# Design review: a nanobody against a Nocardia YbaB/EbfC protein

The surface under review belongs to a YbaB/EbfC family nucleoid-associated protein from Nocardia. The binder, a 123-residue nanobody, covered a set of strands with their adjoining loops and parts of nearby helices, where charged and aromatic side chains lay close together. All structures and outcomes here were predicted rather than measured, and real binding may differ.

Target sequence: MPTRVIRLSRRNFDRGTTLSRANGPDEIQRINEQLAGIRGSARAQDGSVSIVADVGGRIKDLWIADWAVEQHGTQRLAEIIIDKHRTALAAAHDEALRVFDAPEGSRAPQL

Starting nanobody: QVQLVESGGGLVQAGGSLRLSCAASGALSSLDLVTWFRQAPGKEREFVAAVEISSGSTTYLPSVKGRFTISRDNAKNTVYLQMSSLKPEDTAVYYCGGPSYKNRLSASPNYYWGQGTQVTVSS

Co-folded model of the target and the binder:
Amino acid sequence: MPTRVIRLSRRNFDRGTTLSRANGPDEIQRINEQLAGIRGSARAQDGSVSIVADVGGRIKDLWIADWAVEQHGTQRLAEIIIDKHRTALAAAHDEALRVFDAPEGSRAPQL
Amino acid sequence: QVQLVESGGGLVQAGGSLRLSCAASGALSSLDLVTWFRQAPGKEREFVAAVEISSGSTTYLPSVKGRFTISRDNAKNTVYLQMSSLKPEDTAVYYCGGPSYKNRLSASPNYYWGQGTQVTVSS
Repeated sequence: MPTRVIRLSRRNFDRGTTLSRANGPDEIQRINEQLAGIRGSARAQDGSVSIVADVGGRIKDLWIADWAVEQHGTQRLAEIIIDKHRTALAAAHDEALRVFDAPEGSRAPQL
Repeated sequence: QVQLVESGGGLVQAGGSLRLSCAASGALSSLDLVTWFRQAPGKEREFVAAVEISSGSTTYLPSVKGRFTISRDNAKNTVYLQMSSLKPEDTAVYYCGGPSYKNRLSASPNYYWGQGTQVTVSS
């Protein structure tokens, strides 16, 4: 199966007019930079936890309400955080698919 | 700033009902979630119920599930807590509050709180 080269839009990473024979390493670098910027988020339904992750699963931000430990206990709160991290990661992956599968005529940069 | 004002508290016999209101000073849609908490004398603040404003999804403290119903009225910018089958242990000051997020990728909310309304359930 041939590897598909995904072209990045100029809106978020264009650092000038490239003269254009820049497939290969420059395009791969642009793809990697765009992937590194993609985020997904998730929030517990009761407002106790909010989390942001990147496509690699790194936690970029985590917010825990000051009442959450008392309400849930430490064990249940840990389970909520783990579940919302999984959900945020899935959201990041869905965003990556949306960005890289956008139709040709609408290939504007996405953040 | 959004302000939240609770009303509807009072004294009620065990087994009775009350409906609390949480009125927002601005559009309810500017909040992501409206939450009811309660605090009894000498106790920590306790989550009671929440409603997600955009979806209508609800969450309840297990001990009130089936007795309390949270709802929203977007036209009146108001969230309600219908309390039924009230017990003396439901006696508390009830507060409404809620997080508001700058965007879908913000983890930290601005959090809004009301002043509280007293609910007293006598035996």

Numbering runs sequentially along each chain and follows no antibody scheme. At the start, the nanobody's CDR3 lay along the target's strands, contacting R43, S50, D61 and W63 among others. Framework residues F37, E44 and F47 met the target helix bearing W67, E70 and Q71, while CDR1 and CDR2 reached the loop at target D46. In each round a script applied substitutions to the baseline, the best design up to that point.

## CDR3 along the strands

Round 1 concerned L105Y, which improved predicted binding. The binder's leucine had rested against target R39 and G40, whereas the tyrosine rested against R39 alone. Its neighbors adjusted: binder R104 gave up backbone hydrogen bonds to target S41 and R43 and settled against R39, while binder A107 gained a backbone hydrogen bond to target D61 and contact with L62. An aromatic ring offers a broad face to an arginine, which may explain the gain, although the reseating of the loop could matter as much. L105Y entered the baseline.

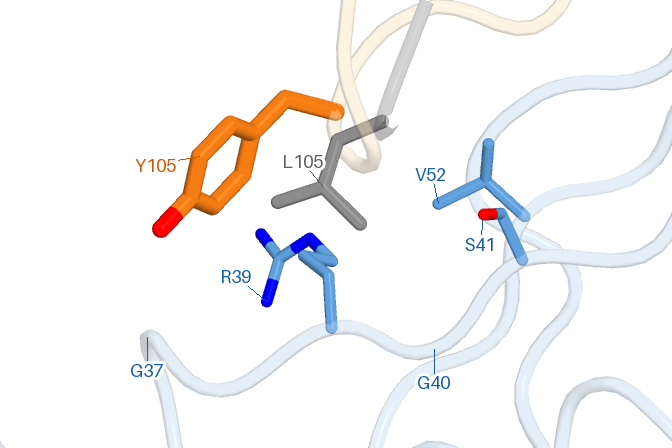
L105Y beside target G37, R39, G40, S41 and V52, with the old side chain in gray, the new one in orange and target residues in blue. Each close-up shows one of several predicted models, with close polar atoms joined by dashes; a bond that most other predictions lack is treated as absent in the text.

What T59S, P109D and Y111F did together in round 2 was reduce predicted binding severely. In the baseline, binder P109 and Y111 both lay against target W63, and binder T59 only grazed target Q45. The variant could not be placed reliably, so its contacts were unknown. Trading proline's rigid, nonpolar ring for a charge beside a tryptophan was a plausible cause, but the three substitutions were not separated. None was kept.

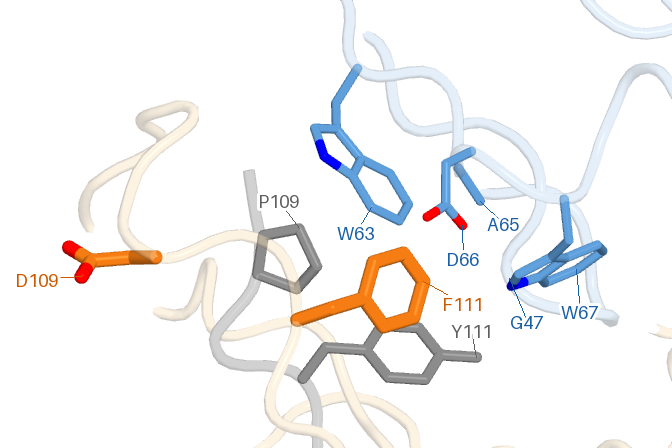
Y111F and P109D near target G47, W63, A65, D66 and W67.

Grafting S100T onto the baseline in round 3 greatly loosened its modelled grip, and the substitution was dropped. Neither serine nor threonine held a steady contact with the target, though binder L33 lost its packing against target D46. These contacts did not explain so large a penalty. Threonine's branched side chain may have disturbed the shape of CDR3.

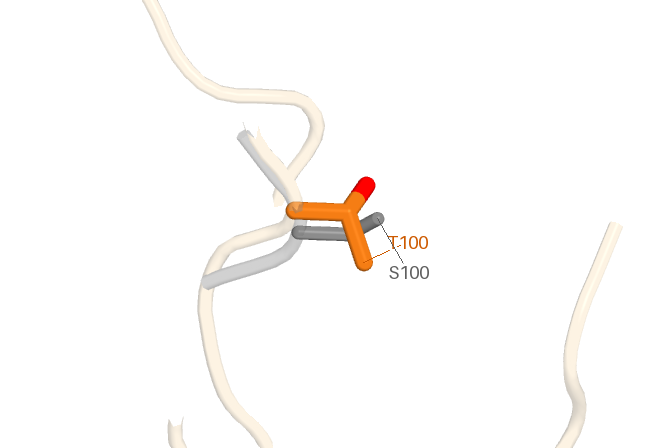
S100T, with no target residue near enough to be drawn.

Incorporating Y101Q, R104E and Y105K in round 4 sharply reduced expected affinity, so the baseline stood. Binder Q101 only brushed target R43, where the tyrosine had packed. Binder E104 stayed against target R39 but lost the salt bridge to E95, and binder K105 made no lasting contact. Backbone hydrogen bonds from binder N103 and S106 to target R43 also disappeared, although binder D32 gained a salt bridge to that arginine. Both new charges looked ill suited, with an acid replacing the partner of a glutamate and a base replacing the partner of an arginine, but the loss could not be apportioned.

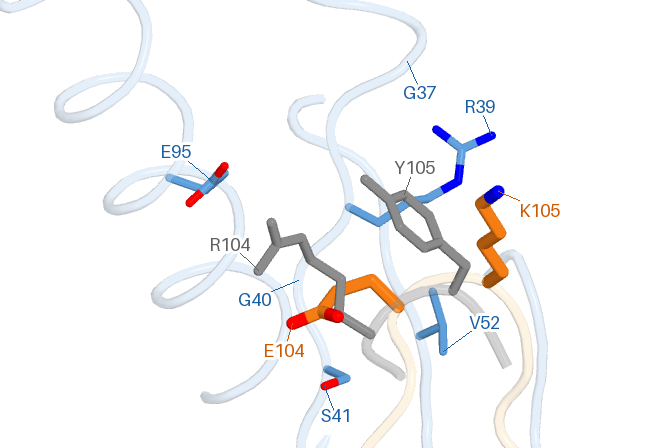
R104E and Y105K with target G37, R39, G40, S41, V52 and E95.

Round 5 concerned Y111E, which left predicted binding about the same and was not adopted at this point. The glutamate lay against target W63 as the tyrosine had, suggesting that this contact did not require a ring. Binder L33 again lost its packing on target D46, this time without evident cost, which made that loss an unlikely explanation for round 3.

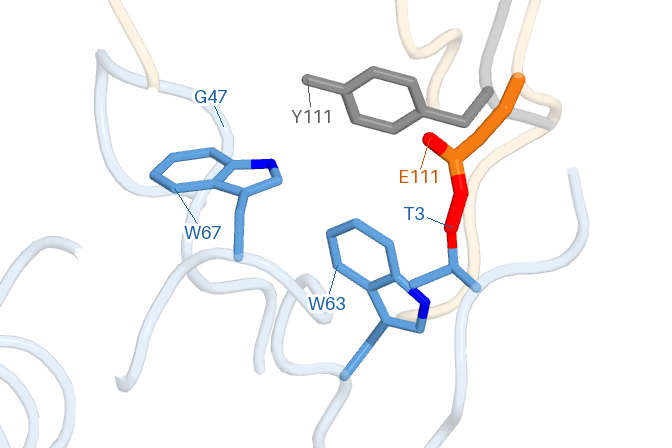
Y111E with target T3, G47, W63 and W67.

## CDR2 and CDR3 around target R43, D61 and W63

The effect of S55D, S106V and S108R in round 6 was to improve predicted binding. Binder position 55, in CDR2, had no stable contact before or after. Binder V106 exchanged the serine's backbone hydrogen bond to target R43 for light contact with R43, V52 and D61, and binder R108 leaned on target W63 as its predecessor had. Valine favors an extended backbone, and arginine can cover more of a tryptophan ring than serine can. Either might have helped, but neither was tested alone. All three substitutions were carried forward.

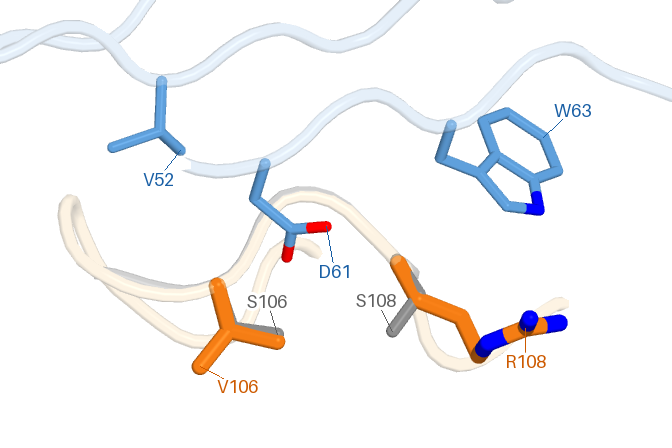
S106V and S108R beside target V52, D61 and W63.

Grafting T58N and Y101D onto the new baseline in round 7 loosened its computed grip, and both were discarded. Binder N58 picked up a glancing contact with target Q45, while binder D101 lost the tyrosine's hold on target R43. That arginine instead met binder D32, L33 and E52, and lost its backbone hydrogen bond with binder N103. The framework also gave up its packing on target E70 and its hydrogen bond to Q71. An aspartate might seem a natural partner for arginine, but this one formed no such pair, and the binder appeared to shift.

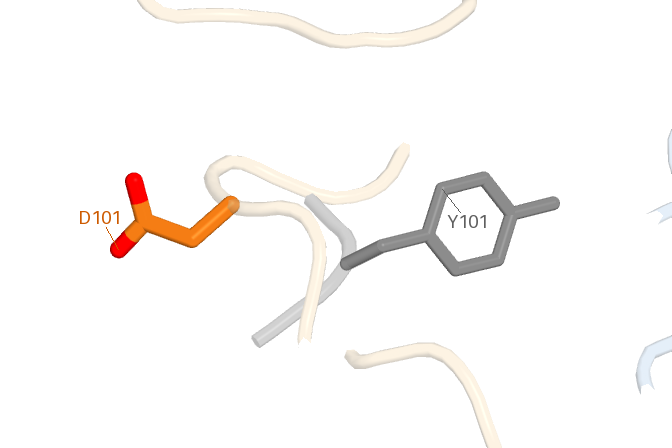
Y101D, with the old binder laid onto the new pose and no target residue near enough to be drawn.

Incorporating P99L and Y111E in round 8 boosted expected affinity, and both joined the baseline. Binder P99 had made no steady contact, whereas the leucine reached target G47 and W63. Binder E111 retained the tyrosine's contact with that tryptophan. Since Y111E alone had been neutral on an earlier baseline, P99L was the likelier source of the gain, probably by adding nonpolar surface beside the ring.

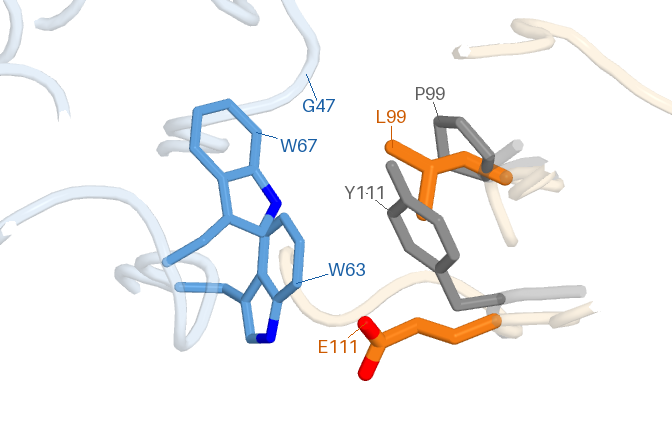
P99L and Y111E next to target G47, W63 and W67.

Round 9 brought Y105N and V106S, which worsened predicted binding and were set aside. Binder N105 only skimmed target R39 and D61, where the tyrosine had packed against R39. The restored serine at binder position 106 formed a hydrogen bond to target D61. Elsewhere, binder D32 formed a salt bridge with target R43, and binder A107 touched target I51. These additions apparently did not make up for the tyrosine ring, the valine or both.

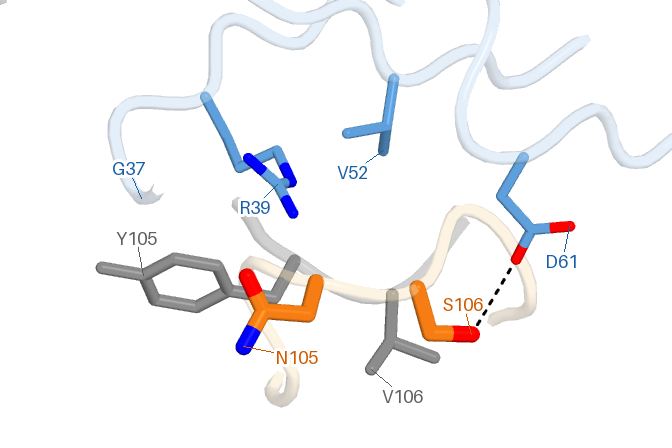
Y105N and V106S with target G37, R39, V52 and D61.

What Y101F did to predicted binding in round 10 was essentially nothing, and the baseline kept its tyrosine. Phenylalanine preserved the packing against target R43 and also reached S50. The hydroxyl therefore seemed dispensable, with the ring supplying the useful contact.

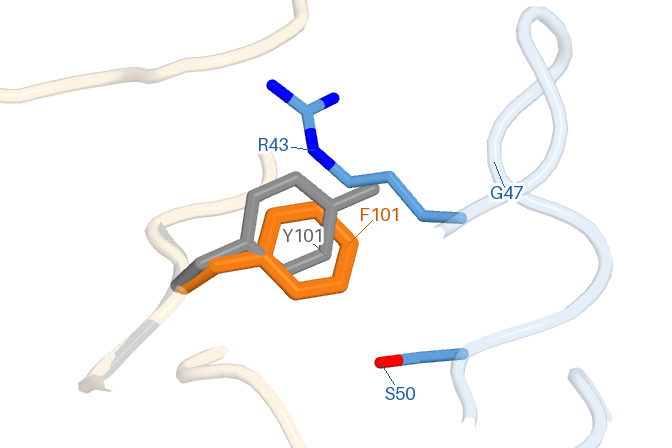
Y101F beside target R43, G47 and S50.

## CDR1 at the target's D46 loop, and CDR3 on the adjoining strands

Grafting T35R onto the baseline in round 11 left its modelled grip about the same, and it was not retained. The binder's threonine had grazed target D46. Arginine extended that light contact to G47 and W67 but formed no salt bridge with the aspartate. A new hydrogen bond from binder T59 to target Q45 brought no evident net benefit.

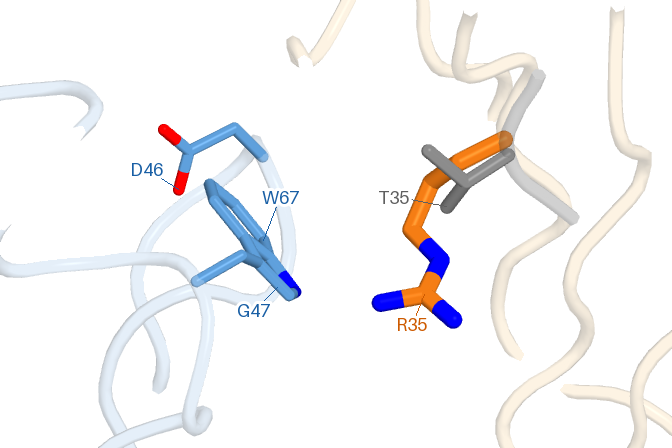
T35R near target D46, G47 and W67.

Incorporating L33N and Y101E in round 12 reduced expected affinity, so neither was kept. Binder L33 had by then only light contact with the target loop, and the asparagine formed a hydrogen bond to its backbone at Q45. Binder E101 left target R43 for a hydrogen bond to S41. As in round 7, binder D32 took up the arginine while the framework lost its packing on target E70 and its hydrogen bond to Q71. The repetition suggested that an acid in place of the ring at binder position 101 unsettled the wider interface.

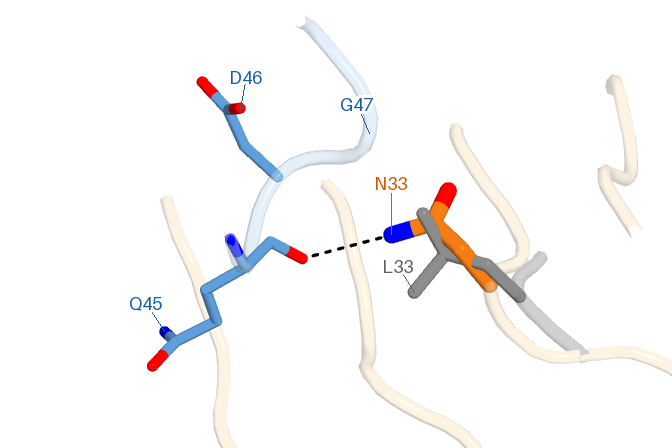
L33N beside target Q45, D46 and G47.

Round 13 combined L33W, Y101R and A107S, which made predicted binding far worse and were rejected. No reliable placement emerged, so the new contacts could not be read. Previously, binder L33 had brushed the target loop, binder Y101 had lain against target R43, and binder A107 had nestled among target S50, D61, L62 and W63. Extra bulk at the loop, repulsion between arginines and a hydroxyl in a snug site were all possible causes.

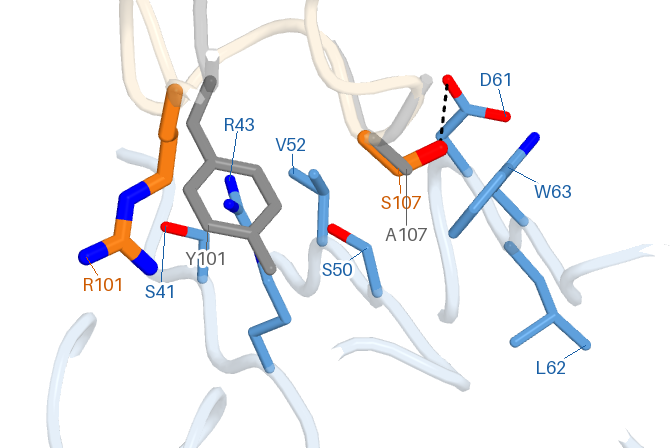
A107S and Y101R with target S41, R43, S50, V52, D61, L62 and W63.

What A107K alone did in round 14 was reduce predicted binding drastically. The alanine had made backbone hydrogen bonds to target S50 and D61 while packing against both, along with L62 and W63. Lysine retained only the D61 interactions, and binder R104 came away from target R39. The long side chain probably could not fit where CDR3 pressed against the strands, even with an aspartate nearby to attract it. Alanine stayed in the baseline.

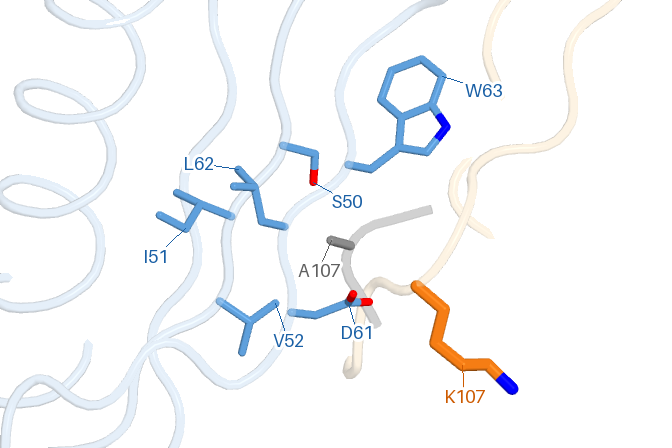
A107K among target S50, I51, V52, D61, L62 and W63.

Grafting L33Q onto the baseline in round 15 left its computed grip essentially unchanged, and leucine was retained. Glutamine replaced light contact with the target loop by hydrogen bonds to the backbone of Q45 and G47. Such bonds may merely have replaced ones to water, yielding little net gain.

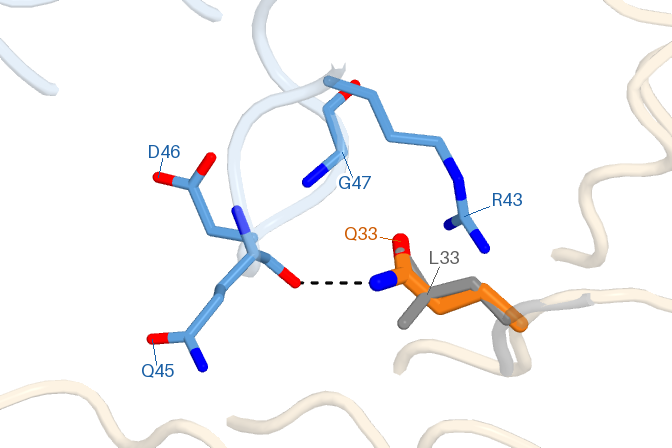
L33Q with target R43, Q45, D46 and G47.

Incorporating T35P in round 16 did not appreciably alter expected affinity, and it was not adopted. The proline lost the threonine's faint contact with target D46 and made no steady replacement. Together with T35R, this suggested that binder position 35 contributed little to the interface.

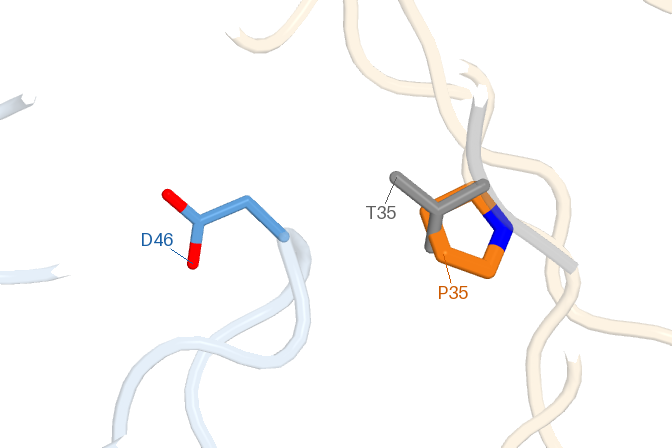
T35P near target D46.

## The whole interface

The best design was the baseline established in round 8, carrying S55D, P99L, L105Y, S106V, S108R and Y111E. Its predicted binding was far better than that of the starting nanobody, and its interface was modelled with confidence.

Final nanobody: QVQLVESGGGLVQAGGSLRLSCAASGALSSLDLVTWFRQAPGKEREFVAAVEISDGSTTYLPSVKGRFTISRDNAKNTVYLQMSSLKPEDTAVYYCGGLSYKNRYVARPNEYWGQGTQVTVSS

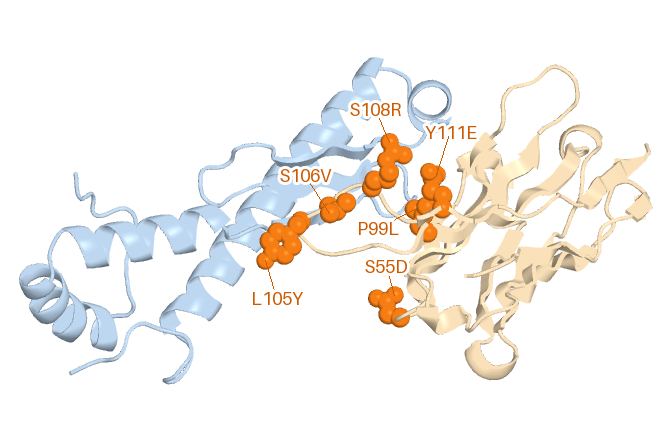
The final complex, with the target in pale blue, the binder in pale orange and side chains that differ from the start as orange spheres.

The predictions favored a CDR3 seated closely on the target's strands, with a small residue, alanine, at binder position 107 making backbone hydrogen bonds to target S50 and D61. They favored aromatic rings against the target's arginines: tyrosine or phenylalanine at binder 101 for R43, and tyrosine at binder 105 for R39. Target W63 was best covered by binder L99, R108 and P109, with either tyrosine or glutamate at 111. Binder V106 and D55 were supported only as part of a group with R108. Binder R104 kept its salt bridge to target E95 despite the like charge of target R98 nearby. Framework F37, E44 and F47 held the target's W67 to Q71 stretch, though they were never varied.

The predictions disfavored lysine at binder 107 and threonine at 100, each on its own. Every variant that removed the ring at 101 or 105, or the proline at 109, also fared worse, although always with other substitutions present. Extra polar contacts from CDR1 offered little: new hydrogen bonds to the target loop brought no gain, and the salt bridge from binder D32 to target R43 appeared only in designs predicted to bind more weakly.